# Side-chain substitutions in a nanobody designed against a fungal thioredoxin

The target was a thioredoxin from Dothideomycetes, one of a family of small proteins that reduce disulfide bonds. The site spanned helices and neighboring strands and loops, mixing hydrophobic side chains with lysines and acidic residues.

Target sequence: MSEPSIPTLSSKAAYLKAVMYSGVTVLEGTATWCAQCKAIAPEVQKMVSEYPDVHFYTYDVDETPDIAQELGVSAMPTFSVFKDGDIQEGVTGAKVKELRKAIEANL

Starting nanobody sequence: EVQLVESGGGLVQPGRSLTLSCAASGSTFGNYIDGWYRQAPGKQRELVAAILGGTTAEADSVKGRFTISRDNAKNSIYLQMNSLRPEDTALYYCARQYPRLKHLSYWGQGTQVTVSS

The two are predicted to dock like this:
């Protein structure tokens, strides 16, 4: 889906503001070289539509290594699921069903 | 293990200021996020301010009025609350969260702030 894009976090300050949400926030660690990140992108875009009260963001682990370090990301994609500013789950890899489960557990 | 103790709450008139303090004790290591949350009766807990490595953010509802700070030497976190309004009435908690350690969060017991004539 090309028109409604998922916002990119470009700083530690943007990361802090993104997780200051009382609902569910999903952060995806990505990289330009990550084939699995490109493969899962259509499914993640579907989730944006399916969960309108969930806030989705991406960050590039090479462009913002400080965010990746804060979240302990070692493989891409990695999804970090937050509820009310508190990290709840991490999903490593392009695991659509597991990401949906993590989101729905925190609605 | 970290223990967090809030203080500085009380009853104040609208338009006045309060400073909340959060004393942290116990073992601290790695990178963490300190935050102030509040919960009013019948509402969900709301993150109002956070600080990570000198970087701060505040919720839109309190931006310009509340400022978070941290004194690493005293292992203490502060919330300066200016121009208080009745809707700021809530139980205020500090929390320390370790995102890399998943679900490792420490919470204080809370300090009550009541803004009323």
């Amino acid at each position: 889906m090309s028109e409604p894009s998922i916002p990119t976090l470009s700083s530690k300050a943007a990361y802090l503001k993104a997780v200051m949400y009382s609902g569910v926030t999903v952060l995806e660690g990505t990289a330009t070289w990550c084939a699995q990140c490109k493969a899962i992108a259509p499914e993640v875009q579907k989730m944006v539509s399916e969960y309108p009260d969930v806030h989705f963001y991406t960050y590039d682990v090479d462009e913002t290594p400080d965010i990746a370090q804060e979240l302990g990301v070692s493989a891409m994609p990695t999804f970090s699921v937050f509820k009310d500013g508190d990290i709840q789950e991490g999903v490593t890899g392009a695991k659509v069903k597991e990401l949906r489960k993590a989101i729905e557990a925190n609605l | 293990e970290v223990q967090l103790v809030e203080s500085g709450g009380g009853l104040v008139q609208p338009g006045r200021s309060l400073t909340l303090s959060c004393a942290a004790s116990g073992s601290t290591f790695g990178n963490y996020i300190d935050g102030w949350y509040r919960q009013a009766p019948g509402k969900q807990r709301e993150l109002v301010a956070a600080i990570l490595g000198g970087t701060t953010a505040e919720a839109d509802s309190v931006k310009g009025r509340f400022t978070i700070s941290r004194d690493n030497a005293k292992n203490s976190i502060y919330l300066q609350m200016n121009s208080l309004r009745p809707e700021d009435t809530a139980l205020y908690y500090c929390a320390r969260q370790y995102p890399r350690l998943k679900h490792l969060s420490y919470w204080g017991q809370g300090t009550q702030v009541t803004v009323s004539s």

All structures and effects on binding were computed, not measured, and may be mistaken. Each variant was compared with the template, meaning the best design up to that point. Numbering runs sequentially along each chain rather than following an antibody scheme, and every substitution was in the nanobody.

## 1. T55R and H103F

T55 in CDR2 rested against target A13, and H103 in CDR3 against target Q88. With arginine and phenylalanine in their places, the variant ranked far worse, and no reliable complex emerged. Arginine may have been repelled by nearby target K12, but the two effects could not be separated.

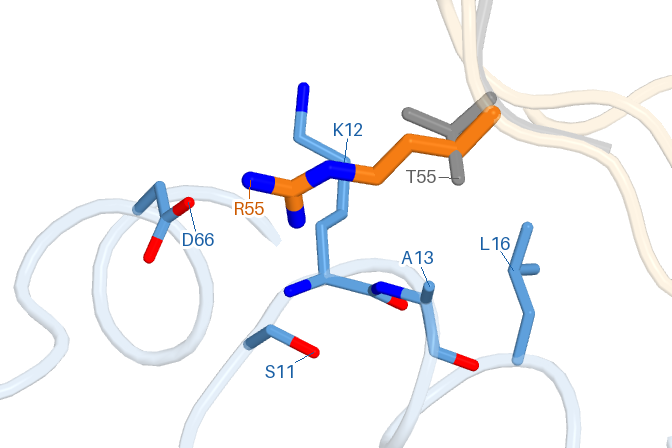
T55R is overlaid on the template's pose near target K12, A13 and L16, with the old side chain gray, the new one orange and target residues blue. Only one of the repeated predictions is pictured each time, with dashes for its possible hydrogen bonds; the text counts only contacts that most of the models share.

## 2. T55Y, T56Y and P99Y

Tyrosine replaced T55, which touched target A13; T56, which grazed target L16; and CDR3 residue P99, which lay loosely beside target Y15, E70, L71 and I87. The combination was predicted to impair binding. Its placement was uncertain, though three added rings may have crowded the interface.

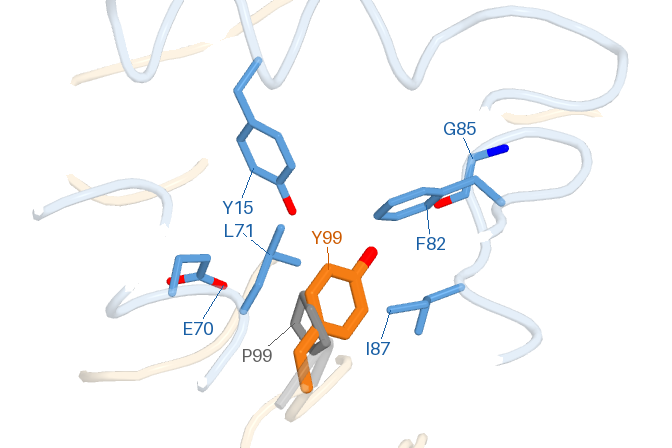
P99Y is shown among target Y15, E70, L71, F82 and I87.

## 3. L52F and S105R

L52 in CDR2 packed against target K12, Y15, L16 and E70, while S105 in CDR3 hydrogen-bonded to target D86. The variant carrying phenylalanine and arginine ranked lower and had no well-defined orientation. Arginine can pair with aspartate, but it may have been too long for a spot that serine already reached.

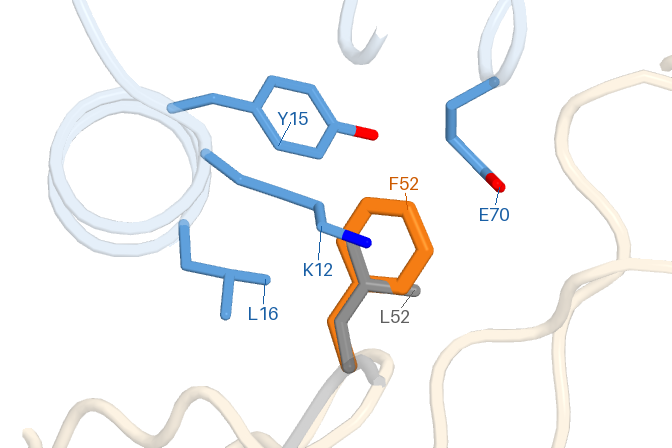
L52F appears beside target K12, Y15, L16 and E70.

## 4. L52P and S105K

Here proline replaced the leucine lying on the target's helices, and lysine replaced the serine bonded to target D86. This pair was expected to hurt severely. No dependable contacts could be read, but proline restricts the backbone and could have distorted CDR2, while lysine shares arginine's problem of length.

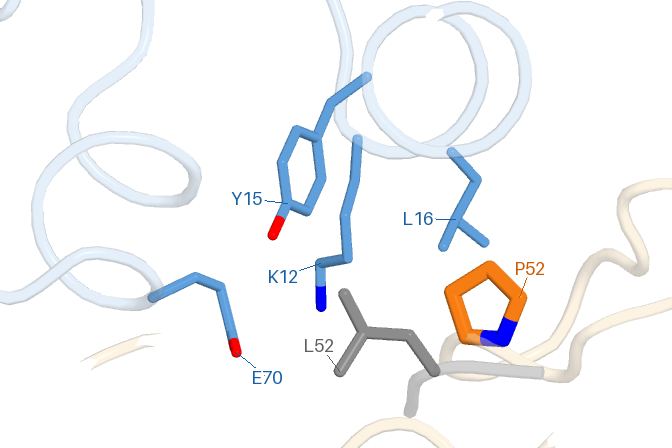
L52P is superimposed on the template's pose with target K12, Y15, L16 and E70.

## 5. A57K and H103A

A57 in CDR2, which sat against target L16 and K17, became lysine, and H103, next to target Q88, became alanine. Together they were predicted to destabilize the complex greatly, leaving its geometry unresolved. A positive charge beside target K17 was one plausible cause.

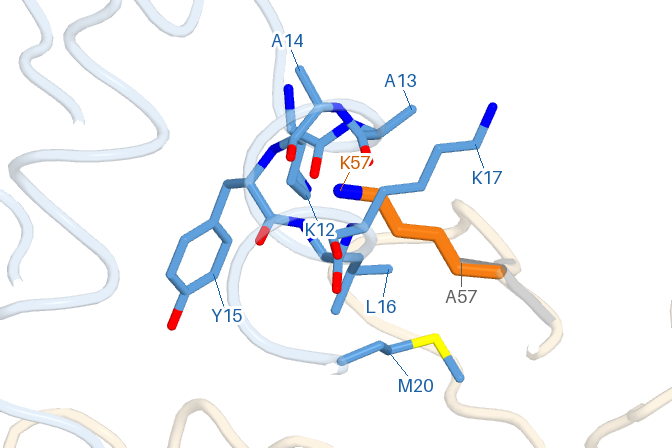
A57K is laid onto the template's pose near target L16, K17 and M20.

## 6. L52I and A57K

Lysine again replaced the alanine facing target L16 and K17, now with isoleucine in place of the leucine touching target K12, Y15, L16 and E70. The variant ranked far lower and could not be placed with confidence. A second poor result cast suspicion on A57K, although it had company both times.

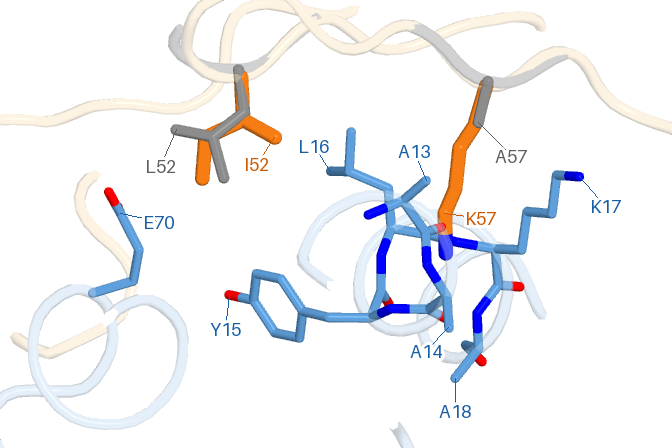
L52I and A57K are overlaid on the template's pose beside target Y15, L16, K17 and E70.

## 7. A57R and R100M

Arginine replaced A57, beside target L16 and K17. Methionine replaced R100 in CDR3, which lay along target Q69, E70 and L71 and hydrogen-bonded to the Q69 backbone. The pair was predicted to impair binding sharply. Without a trustworthy structure, charge repulsion at position 57 and loss of that hydrogen bond both remained possible causes.

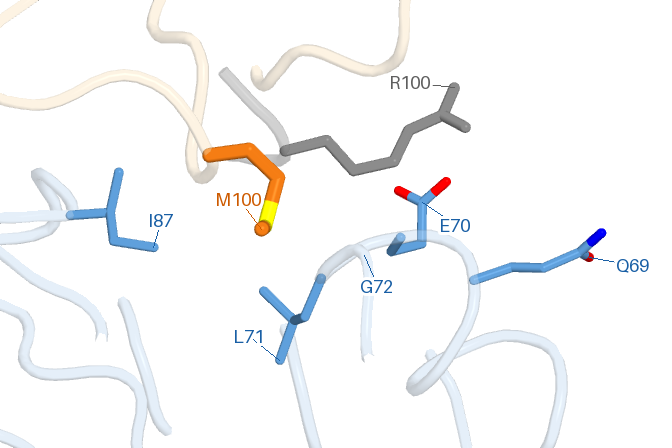
R100M is drawn with target Q69, E70, L71 and G72.

## 8. A57W

Tryptophan alone replaced the alanine against target L16 and K17. The variant ranked far worse, with no settled binding mode. Since tryptophan is uncharged, the likely difficulty was fitting a broad, rigid ring so close to the helix.

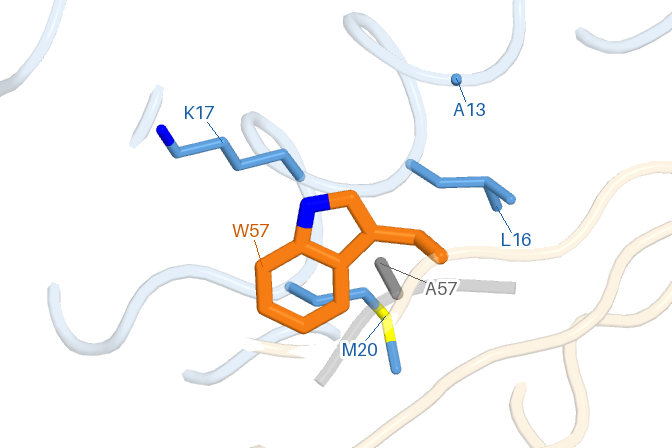
A57W is shown with target A13, L16, K17 and M20.

## 9. T55M and E58F

In CDR2, T55 contacted target A13 and E58 only brushed target M20. Changing them to methionine and phenylalanine was expected to hurt considerably. The modelled arrangement was too uncertain to explain why.

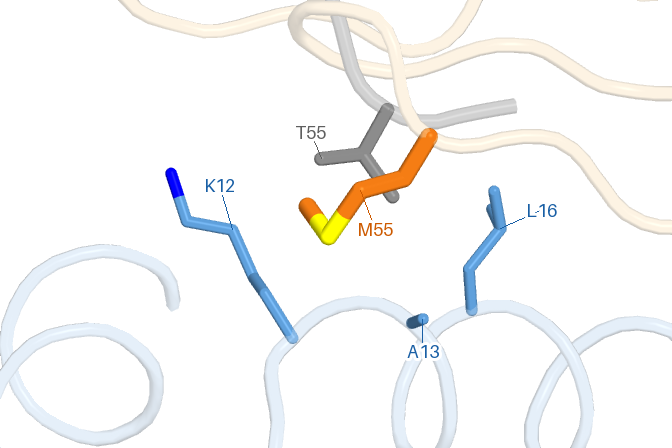
T55M appears next to target K12, A13 and L16.

## 10. T55F

Phenylalanine took the place of the threonine on target A13. This variant ranked about level with the starting design, which remained the template.

The ring lay against target K12 and A13. Elsewhere, nanobody L47 gained a backbone hydrogen bond to target D84 and nanobody A57 reached target M20, while nanobody I33 lost touch with target L16. Gains and losses may have cancelled, and position 55 evidently had room for a large nonpolar group.

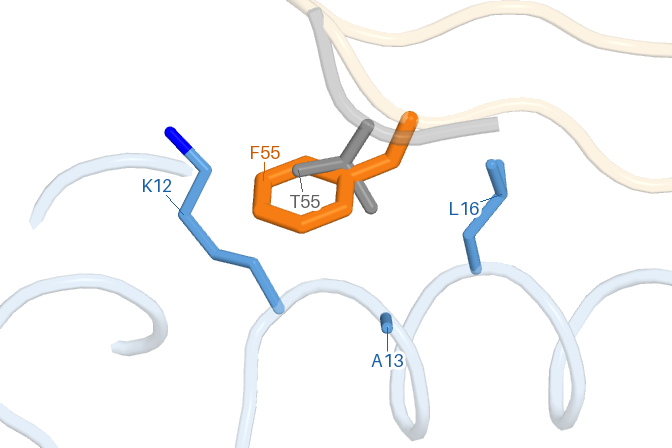
T55F is drawn beside target K12, A13 and L16.

## 11. A57E, K102G and H103G

Glutamate replaced A57, against target L16 and K17. In CDR3, glycines replaced K102, which skimmed target I87 and G90, and H103, which leaned on target Q88. The set was predicted to improve binding greatly, and all three substitutions entered the template.

E57 kept the contacts with target L16 and K17, whereas G102 had no persistent partner and G103 only grazed target I87. Framework residues Y37 and L47 now met target G85, with Y37 hydrogen-bonding to its backbone, and nanobody R100 lost its bond to target Q69.

Glutamate plausibly suited the site because its methylene groups can pack on leucine while its charge complements lysine. The glycines may also have let CDR3 relax, so no single substitution could be credited.

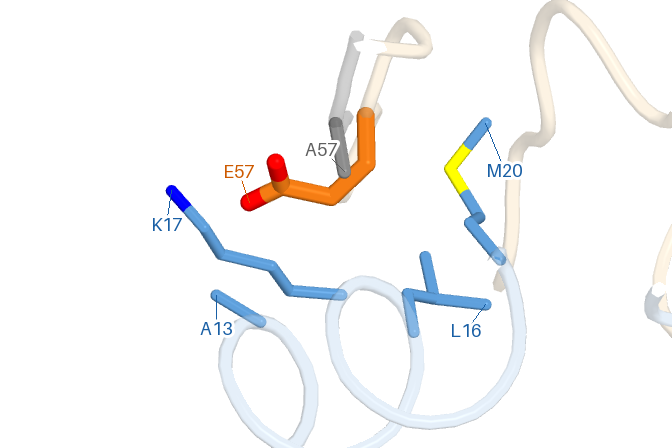
A57E is shown facing target A13, L16, K17 and M20.

## 12. T55V, E57L and P99F

In the new template, T55 touched target A13 and L16, E57 touched target L16 and K17, and P99 sat on target L71 and I87. Substituting valine, leucine and phenylalanine gave a variant that ranked far lower.

The nanobody shifted. V55 retained target A13, L57 added target M20, and F99 moved to target Y15 and E70. Other contacts formed with target M20 and G90, but nanobody Y37 lost its hold on target G85, and I33 left target Y15. The added hydrophobic contact apparently did not make up for the lost charge and displaced packing.

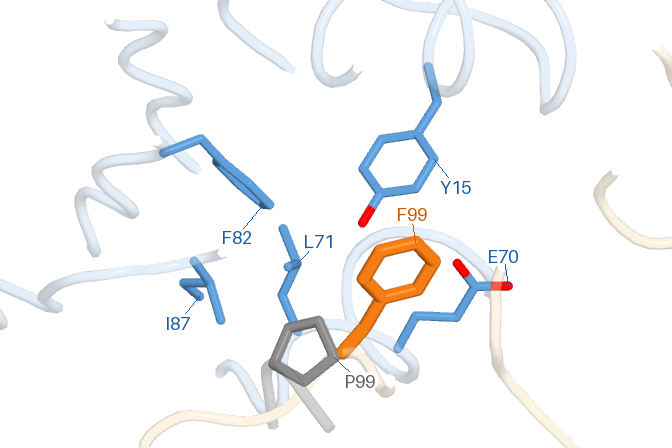
P99F appears among target Y15, E70, L71, F82 and I87.

## 13. T55N

Asparagine replaced the threonine lying on target A13 and L16. This was predicted to destabilize the complex markedly.

N55 kept only target A13. Nanobody I33 parted from target L16, and the framework's packing on target G85 was lost, despite new contacts with target M20, D84 and D86. Given that phenylalanine had been tolerated earlier, position 55 seemed to need nonpolar surface more than a particular size.

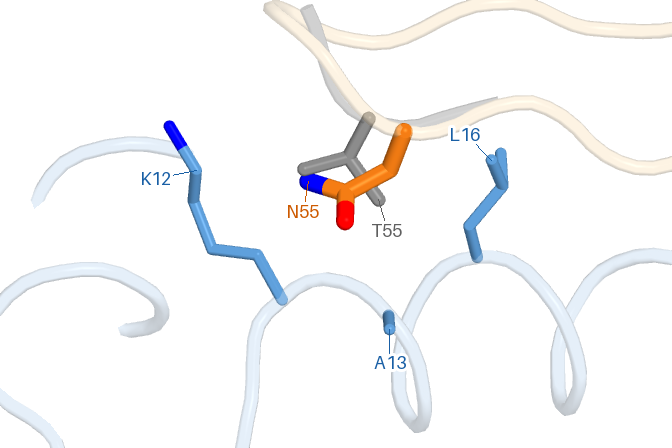
T55N is drawn with target K12, A13 and L16.

## 14. E57I

The glutamate against target L16 and K17 became isoleucine. The variant ranked far worse and yielded no credible pose. This single change showed that position 57 mattered in the template, probably because a flexible, acidic side chain suited target K17 better than a branched, neutral one.

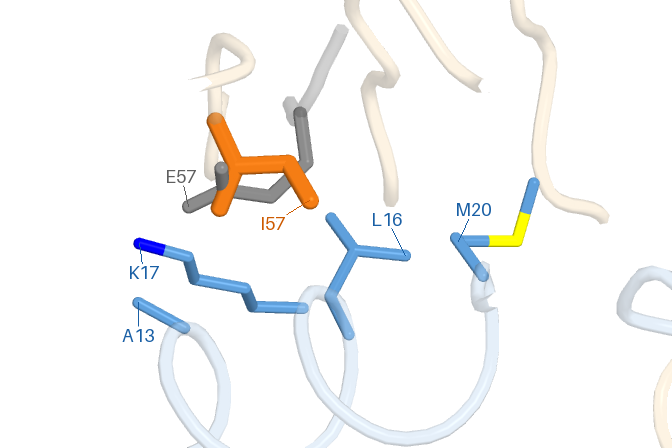
E57I is shown near target A13, L16, K17 and M20.

## 15. N31T and S105T

Threonine replaced both N31 in CDR1, which packed against and hydrogen-bonded to target E70, and S105, which hydrogen-bonded to target D86. The variant ranked higher and became the template.

Both positions kept their hydrogen bonds. T31 no longer packed closely on target E70, while T105 gained packing on target D86. Threonine retains serine's hydroxyl and adds a methyl group, which may have tightened the fit, though either substitution could have been responsible.

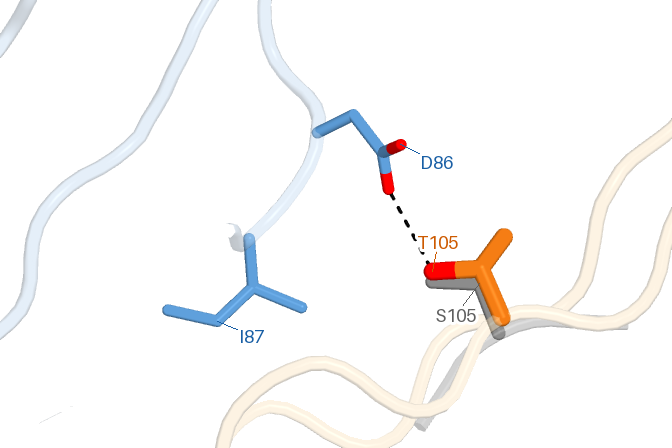
S105T appears beside target D86 and I87.

## 16. L52S

Serine replaced the leucine lying among target K12, Y15, L16 and E70. The substitution was expected to help, and it was carried forward.

S52 hydrogen-bonded to target K12 and E70 while still touching target L16. Nanobody I33 traded target Y15 for E70, T31 lost its bond to target E70, and P99 lost a contact with target F82. A small hydroxyl probably suited the two charged neighbors better than a hydrocarbon did. The phenylalanine, proline and isoleucine side chains tried earlier could not have made these bonds.

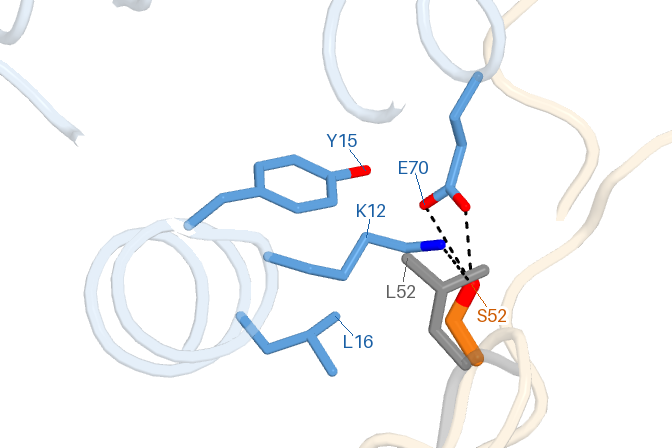
L52S is drawn among target K12, Y15, L16 and E70.

## 17. P99Y

Tyrosine replaced the proline resting on target L71 and I87. The change was predicted to impair binding substantially, so the template was kept.

Y99 retained both partners and added target E70 and F82, while nanobody S52 lost contact with target L16. These contacts did not readily explain so large a drop. Proline may have held CDR3 in a useful shape, or the ring may have been too bulky, and either would fit variants 2 and 12.

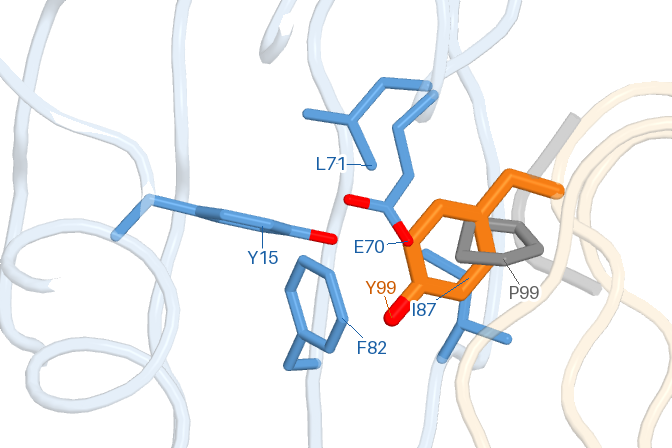
P99Y is shown with target Y15, E70, L71, F82 and I87.

## The final design and the target's preferences

Variant 16 was the best overall and ranked far better than the start. It carried N31T, L52S, A57E, K102G, H103G and S105T, and its interface was predicted with confidence.

Final nanobody sequence: EVQLVESGGGLVQPGRSLTLSCAASGSTFGTYIDGWYRQAPGKQRELVAAISGGTTEEADSVKGRFTISRDNAKNSIYLQMNSLRPEDTALYYCARQYPRLGGLTYWGQGTQVTVSS

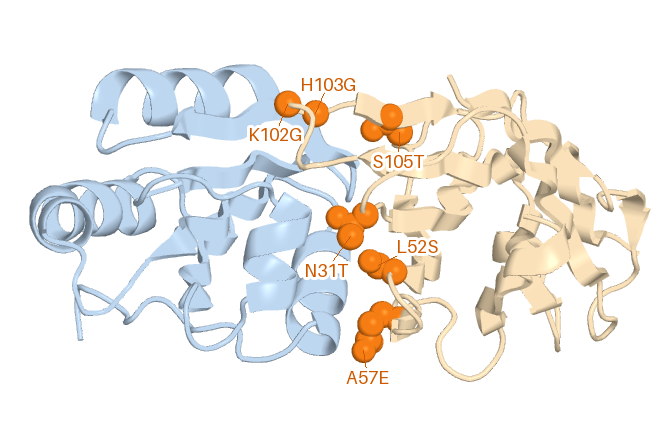
The whole final complex shows the target in pale blue and the nanobody in pale orange, with side chains that differ from the start as orange spheres.

On the target's helices, the predictions favored a CDR2 that combined packing with polar complementarity. This meant a small hydroxyl at position 52 between target K12 and E70, some nonpolar surface at 55 against target A13 and L16, and glutamate at 57 along target L16, K17 and M20. Nanobody T31 and I33 added packing on target E70.

Across the strands and loops, the favored design placed proline at 99 on target L71 and I87, and a short hydroxyl side chain at 105 beside target D86. Unchanged nanobody residues bonded to the target's backbone: Y37 to G85, Q97 to G85 and I87, and R100, through its own backbone, to E70. Framework L47 covered target M20 and G85, while positions 102 and 103 needed no side chain in this setting.

The predictions argued most directly against tryptophan or isoleucine at 57, asparagine at 55 and tyrosine at 99. Positive residues at 55, 57 and 105 also looked unfavorable, although they were tested only alongside other substitutions.